The target was 60S ribosomal protein L27 from Nematocida, a component of the large ribosomal subunit. The site combined a loop with the adjoining helix, where charged side chains lay among small hydrophobic patches.

Target sequence: MLFDKETVVILSKGKYAGCKGVIVEEIKKGDKFEYVTIVGLAKAPVPVTENMTDRQKKRRESVKCFVKKMNIRHLMSTKYKMENVFDKMQIVDTTDMSEKVCLVKEAEKLFKAAYANNPAHWVFKKQVV

Starting antibody Fv: VH: QVQLQESGPGLVKPSQTLSLTCTVSAYSISRLRLDNWIRQHPGKGLEWIGYINYNGKTNYNPSLKSRVTISRDTSKNQFSLKLSSVTAADTAVYYCARLYLLRDGDSWGQGTTLTVSS VL: DIQMTQSPSSLSASVGDRVTITCRASQNILFYLAWYQQKPGKVPKPLIYSADDLQSGVPSRFSGSGSGTDFTLTISSLQPEDVATYFCHQQYGNAWTFGAGTKLELK

Structure prediction before any mutation:
Amino acid sequence: MLFDKETVVILSKGKYAGCKGVIVEEIKKGDKFEYVTIVGLAKAPVPVTENMTDRQKKRRESVKCFVKKMNIRHLMSTKYKMENVFDKMQIVDTTDMSEKVCLVKEAEKLFKAAYANNPAHWVFKKQVV
Amino acid sequence: QVQLQESGPGLVKPSQTLSLTCTVSAYSISRLRLDNWIRQHPGKGLEWIGYINYNGKTNYNPSLKSRVTISRDTSKNQFSLKLSSVTAADTAVYYCARLYLLRDGDSWGQGTTLTVSS
Amino acid sequence: DIQMTQSPSSLSASVGDRVTITCRASQNILFYLAWYQQKPGKVPKPLIYSADDLQSGVPSRFSGSGSGTDFTLTISSLQPEDVATYFCHQQYGNAWTFGAGTKLELK
Repeated sequence: MLFDKETVVILSKGKYAGCKGVIVEEIKKGDKFEYVTIVGLAKAPVPVTENMTDRQKKRRESVKCFVKKMNIRHLMSTKYKMENVFDKMQIVDTTDMSEKVCLVKEAEKLFKAAYANNPAHWVFKKQVV
Repeated sequence: QVQLQESGPGLVKPSQTLSLTCTVSAYSISRLRLDNWIRQHPGKGLEWIGYINYNGKTNYNPSLKSRVTISRDTSKNQFSLKLSSVTAADTAVYYCARLYLLRDGDSWGQGTTLTVSS
Repeated sequence: DIQMTQSPSSLSASVGDRVTITCRASQNILFYLAWYQQKPGKVPKPLIYSADDLQSGVPSRFSGSGSGTDFTLTISSLQPEDVATYFCHQQYGNAWTFGAGTKLELK
């Protein structure tokens, strides 16, 4: 399926339009709308050089994430997958602010680990029109 | 502040079933909550027995899995351990613990000593 | 099963020393690791969750670091009340595992 778990997508609408994300859960269909949960990358890590300060390196390597339930109409599927990165997240949807903070922090840690393991993964590349 | 209290017999004979109950002072609906049983043999480190999650699903230590049942009574804020066919090797302090995978708020009971004596 | 190797098994240090305790996992556990402190005759006290996040009420001299397979608990300036056994606890697998513990004593 185009919107299977672990599929890399591009958001086409909303605050995070143009950002990449990974489908982490397909929410059960209740009516005519199909929603998925996405862990998205609002700020991707940027490569560092030897002559940067420690502060510069930390800022460039930082990751900012979001966790969002979205209608598939607002997503563009890609051929890319990000496998075995988010499979340990037990809860990915939320309406509770304290849970959301925890889930976003978990997602940031998982994306950092994935970047350290494969910095060339397509999800980390800047989007080209 | 969440408090946990273990209750059960202090002494059990070999081949019997150990039954312990943990009573929790405050209700929690967090889906990140994992209610655990952990034991510590005399002079030894900690051994994880298992947990029950917010949804009632259980995971057990594989070395104990055939003898362990963890259950809950949400109306009483309780969760329980049953360990069957005990031997002297099951003598330990047994702790209940409410642990959270992703957040602050972990809390442990004071522990209850169980002796298996023939 | 995921094995956790804690080192050292024991150590002595003086008040004010920087103390480090390590855990190594037999496979990648990402950041799903907690640290606990157990004083003699007391119940374990939570210190760190998610490898590097400090539990509420824990003094700021404690910190956690690491990801993947190698993890460190650091006490930046040892205090007399820090005499305890310290355990790491992996929470990645379906079967959770404690390290064997590190006994910390005053010199």

Binder residues are marked HC (heavy chain) or LC (light chain) and numbered sequentially along each chain; unmarked residues belong to the target. All structures and binding changes were computed, and none was checked by experiment.

At the start, HC Arg31 and HC Leu32 lay against Ile91 in the loop, while CDR-H3 rested on Cys102 and Glu106 in the helix. The light chain reached Lys88 and the helical face from Lys105 to Leu110.

Trial 1 combined HC R31K in CDR-H1, LC D52E and LC D53E in CDR-L2, and LC N94D in CDR-L3. The variant was predicted to bind the target far better. HC Lys31 kept the arginine's hydrogen bond to the Asp93 backbone but gave up its salt bridges to Asp93 and Glu99, packed on Val92 instead of Ile91, and bonded to Glu99 through its own backbone. Nearby, HC Ser30 gained a hydrogen bond to Glu99, and the HC Leu32 backbone one to Gln90.

LC Asp94 formed a salt bridge with Lys88, where the asparagine had made no lasting contact, while the CDR-L2 salt bridges to Lys105 and Lys109 were lost. No mutation could be credited alone, and all four entered the working design.

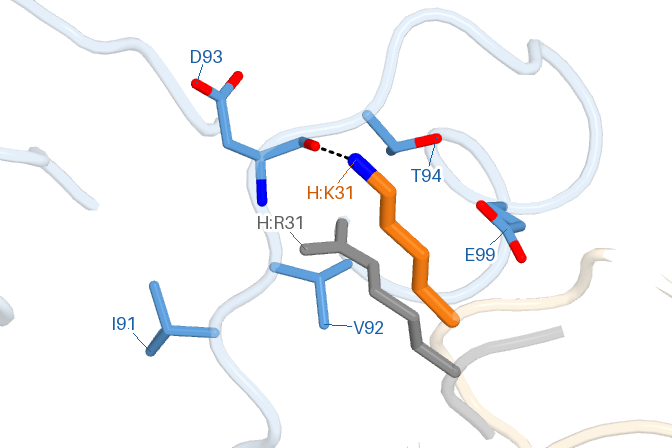
HC R31K is shown with Ile91, Val92, Asp93 and Glu99, with the old side chain gray, the new one orange and target residues blue. The close-ups each come from a single predicted structure, whose polar contacts are dashed; the discussion ignores those that don't recur across predictions.

Trial 2 made HC L102M in CDR-H3. The change was predicted to help binding and was kept. Leucine had packed against Glu106, and methionine reached Lys109 as well, while LC Phe31 and LC Tyr32 gained packing on Glu106. The longer, flexible side chain probably lay better along the aliphatic stems of these charged residues.

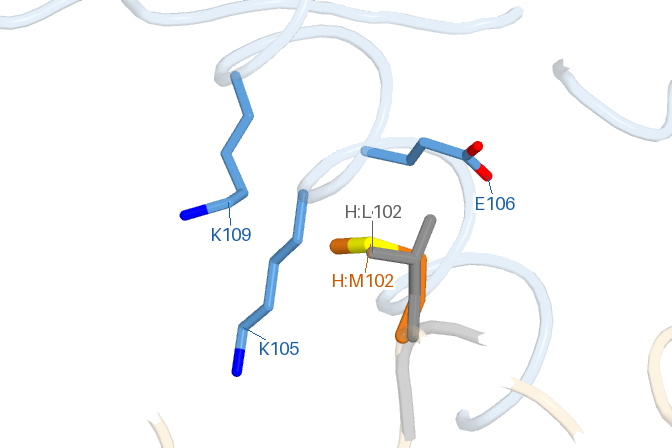
HC L102M is shown with Lys105, Glu106 and Lys109.

Trial 3 made LC F31S in CDR-L1. All told, the variant was expected to bind more weakly and was dropped. Phenylalanine had covered Glu106, Lys109 and Leu110, whereas serine touched only Lys109. The binder shifted, and CDR-H1 lost its hydrogen bonds to Asp93 and Gln90, suggesting that the ring helped seat the whole Fv.

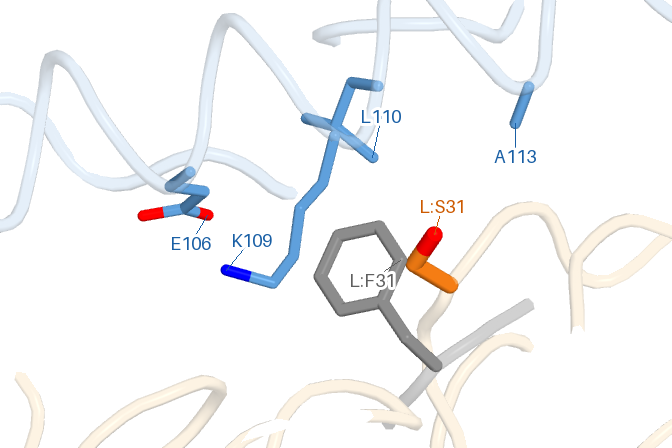
LC F31S is shown with Glu106, Lys109, Leu110 and Ala113.

Trial 4 tested LC F31R, and the variant was predicted to bind far worse. The ring's packing on the helix gave way to a complex that could not be placed reliably, so no new contacts could be read. A positive charge beside Lys109 may have been unfavorable. Phenylalanine stayed.

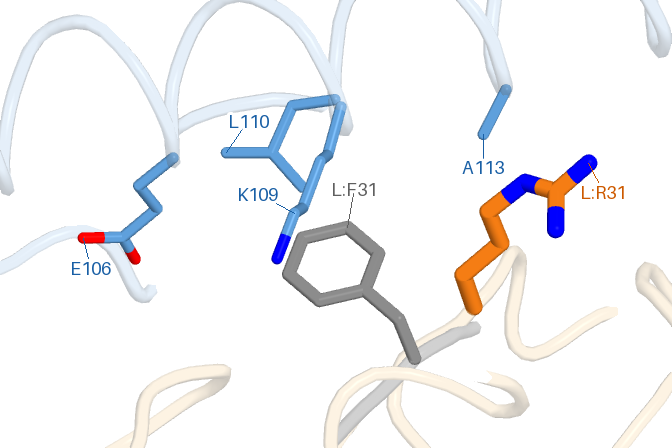
LC F31R is shown with Glu106, Lys109, Leu110 and Ala113.

Trial 5 made LC F31I. The change hurt predicted binding and was set aside. Isoleucine held Lys109 and Leu110 but missed Glu106, and the binder moved, breaking CDR-H1 hydrogen bonds to Asp93 and Glu99. Hydrophobicity alone apparently could not replace a broad, flat ring.

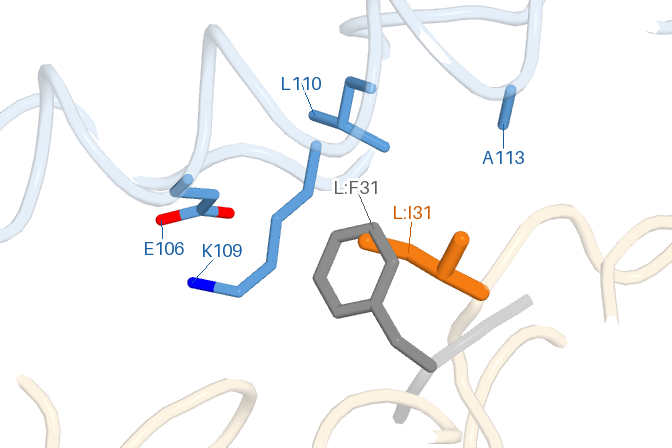
LC F31I is shown with Glu106, Lys109, Leu110 and Ala113.

Trial 6 made HC L32V in CDR-H1. Overall, the variant was computed to bind more weakly, so leucine remained. Leucine had packed on Val92 and Glu99 and bonded to Gln90 through its backbone. Valine kept only Val92, and HC Lys31 lost its bond to Asp93. The shorter, beta-branched side chain probably fitted the junction of loop and helix less well.

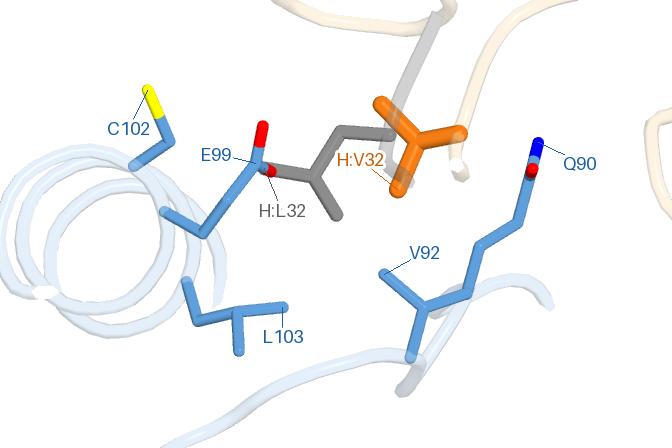
HC L32V is shown with Gln90, Val92, Glu99 and Cys102.

Trial 7 introduced HC L101K in CDR-H3. The variant was predicted to bind better and became the working design. Leucine had made no persistent contact, whereas lysine donated a hydrogen bond to the Lys88 backbone, and HC Leu32 regained packing on Gln90. A long side chain ending in a donor seemed to add an anchor on the loop, despite the positive charge of Lys88.

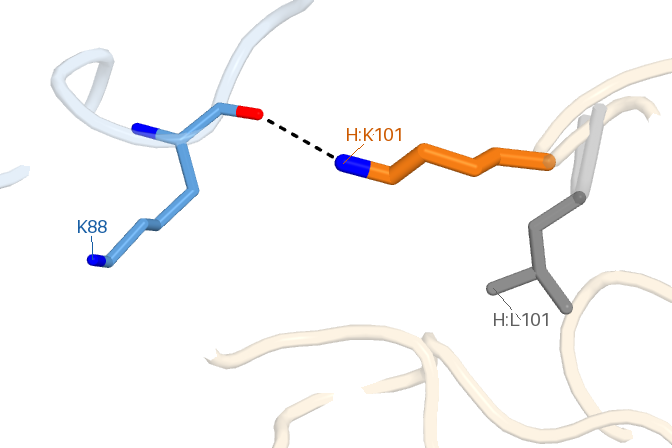
HC L101K is shown with Lys88.

Trial 8 made LC D94E in CDR-L3. The change was neutral for predicted binding and was not adopted. Glutamate lost the aspartate's salt bridge to Lys88 and found no other stable partner, which suggested that this bridge contributed little in the working design.

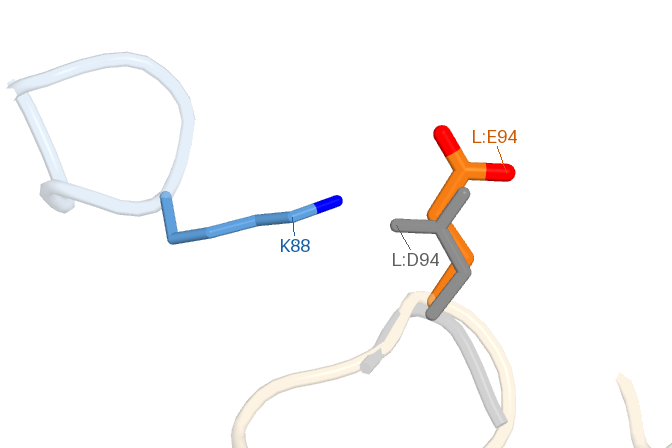
LC D94E is shown with Lys88.

Trial 9 made HC Y54R in CDR-H2. On balance, the variant was expected to bind about as before, and tyrosine stayed. The ring had rested on Val92, while arginine made no regular contact. That packing appeared dispensable, perhaps because HC Lys31 and HC Leu32 also covered Val92.

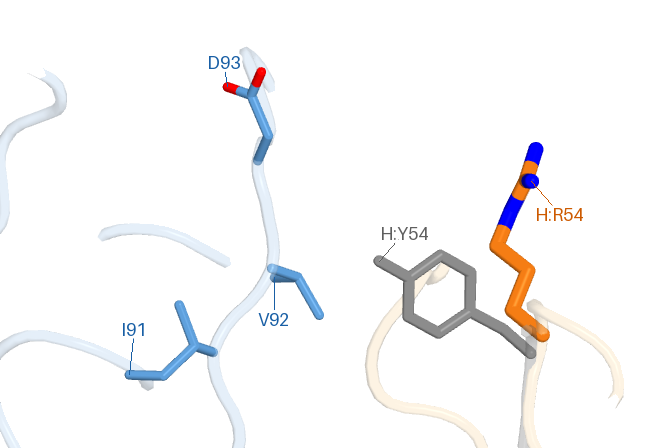
HC Y54R is shown with Ile91, Val92 and Asp93.

Trial 10 tested HC R103K in CDR-H3, and the variant was predicted to bind about as well. Both residues packed against Cys102, a contact that either long aliphatic stem could presumably supply. Arginine was retained.

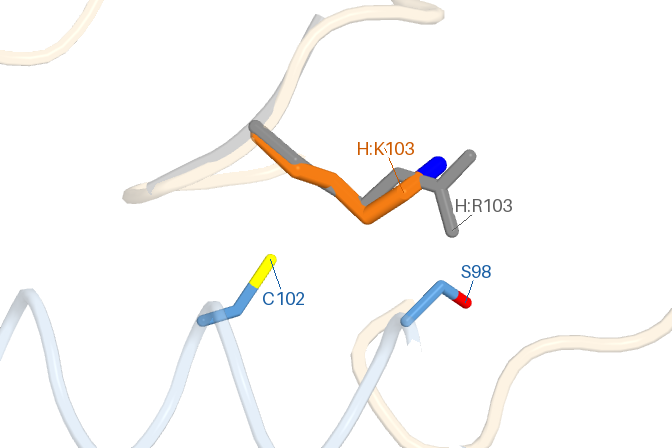
HC R103K is shown with Ser98 and Cys102.

Trial 11 made LC Y92W in CDR-L3. The change was computed to be neutral for binding and was left out. Tryptophan lay against Lys88 as tyrosine had, so the larger ring found no new partner. Elsewhere, Lys109 gained packing from HC Met102 but lost a hydrogen bond to the LC Ser50 backbone.

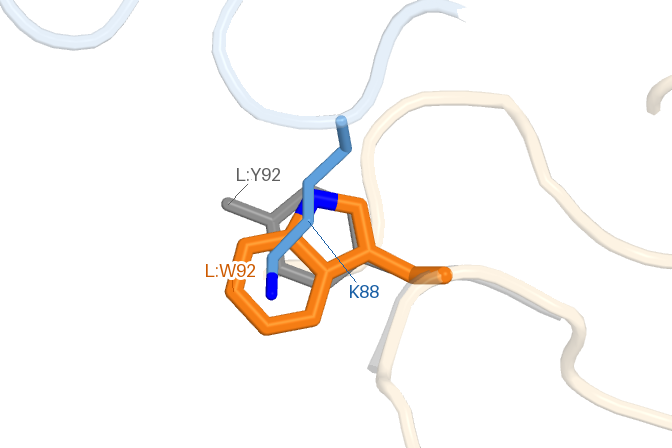
LC Y92W is shown with Lys88.

Trial 12 combined HC K31R and HC D35E in CDR-H1, HC M102Q in CDR-H3, and LC D94N in CDR-L3. All told, the variant was predicted to bind more weakly, and none of the mutations was kept. HC Arg31 formed a salt bridge with Asp93 in place of the lysine's packing and hydrogen bonds, and HC Leu32 lost its hold on Gln90 and Val92. HC Gln102 packed on Glu106 as methionine had, LC Asn94 only grazed Lys88 where aspartate had bridged to it, and neither acid at HC position 35 engaged the target. The looser grip on the loop was a plausible cause, but no mutation was isolated.

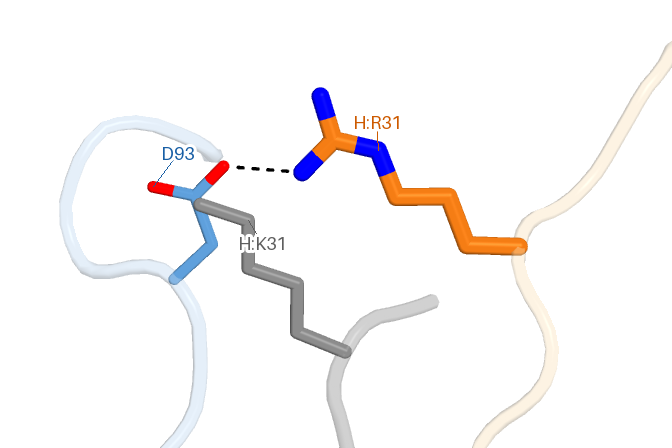
HC K31R is shown with Asp93, with the old binder laid onto the new pose.

Trial 13 made HC I29L in CDR-H1. The variant was expected to bind about as well, and isoleucine stayed. Both isomers merely brushed Glu99, so moving the branch probably altered little at the interface.

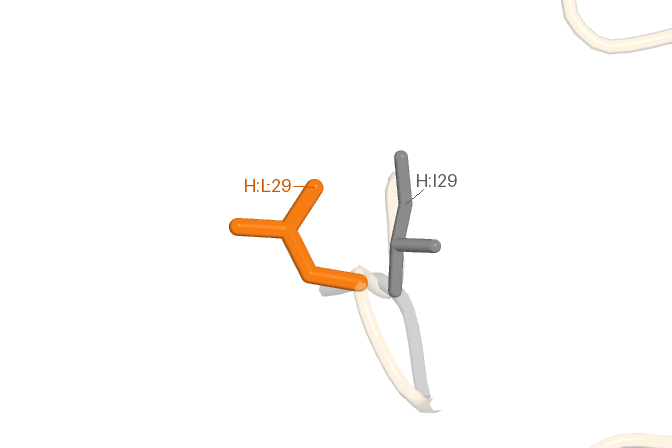
HC I29L is shown with no target residue close enough to draw.

Trial 14 made HC R33H, also in CDR-H1. The change was neutral for modelled binding and was not carried forward. Arginine had only skimmed Gln90 and histidine made no sustained contact, so there was apparently little to lose.

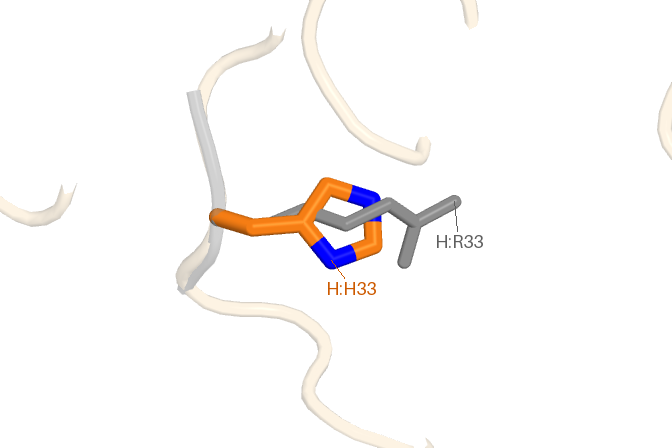
HC R33H is shown with no target residue near enough to appear.

Trial 15 made LC E53D, restoring the starting residue in CDR-L2. Overall, the variant was predicted to bind no differently, and glutamate remained. In the working design, LC Glu53 by then formed a salt bridge with Lys105, whereas aspartate bridged both Lys105 and Lys109. The added pairing may have been worth little because exposed charges are already well solvated.

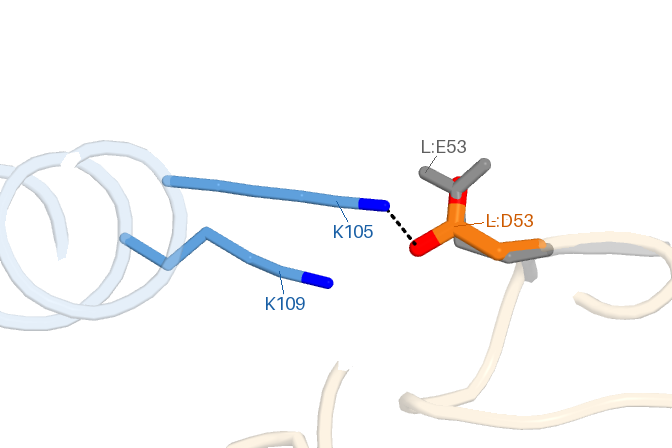
LC E53D is shown with Lys105 and Lys109.

Trial 16 tested LC F31D in CDR-L1. The variant was predicted to bind worse and was discarded. Aspartate packed on Lys109 and formed a salt bridge with it, but gave up the ring's contacts with Glu106 and Leu110. LC Tyr32 also lost Leu110, and LC Ser50 lost its hydrogen bonding to Lys109. Charge pairing seemingly could not repay the lost coverage of the helix.

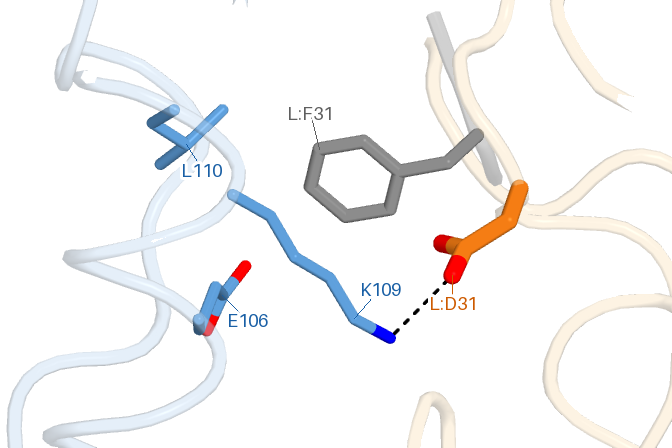
LC F31D is shown with Glu106, Lys109 and Leu110.

The best design was the working design from trial 7, carrying HC R31K, HC L101K, HC L102M, LC D52E, LC D53E and LC N94D. It was predicted to bind far better than the start, and its interface was modelled with confidence.

Final sequence: VH: QVQLQESGPGLVKPSQTLSLTCTVSAYSISKLRLDNWIRQHPGKGLEWIGYINYNGKTNYNPSLKSRVTISRDTSKNQFSLKLSSVTAADTAVYYCARLYKMRDGDSWGQGTTLTVSS VL: DIQMTQSPSSLSASVGDRVTITCRASQNILFYLAWYQQKPGKVPKPLIYSAEELQSGVPSRFSGSGSGTDFTLTISSLQPEDVATYFCHQQYGDAWTFGAGTKLELK

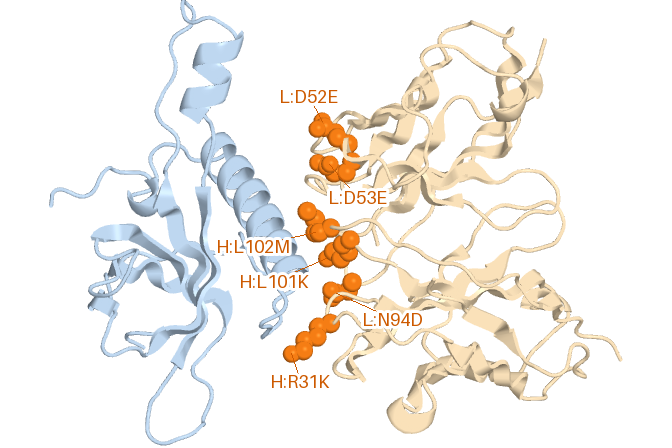
The final complex is shown with the target pale blue, the binder pale orange and the side chains that differ from the start as orange spheres.

The predictions favored a binder that held loop and helix together. On the helix, they favored a broad aromatic ring at LC position 31, spanning Glu106, Lys109 and Leu110 beside LC Tyr32, and a flexible methionine at HC position 102. On the loop side, they favored leucine at HC position 32 and a long hydrogen-bond donor, lysine, at HC position 101. Lysine at HC position 31 belonged to the preferred arrangement around Val92, Asp93 and Glu99, although it was never tested alone.

The substitutions tried singly at HC positions 29, 33, 54 and 103 and LC positions 53, 92 and 94 left predicted binding about the same. The predictions argued against small, branched or charged replacements for LC Phe31, against shortening HC Leu32 to valine, and against trading packing or backbone hydrogen bonds for extra salt bridges.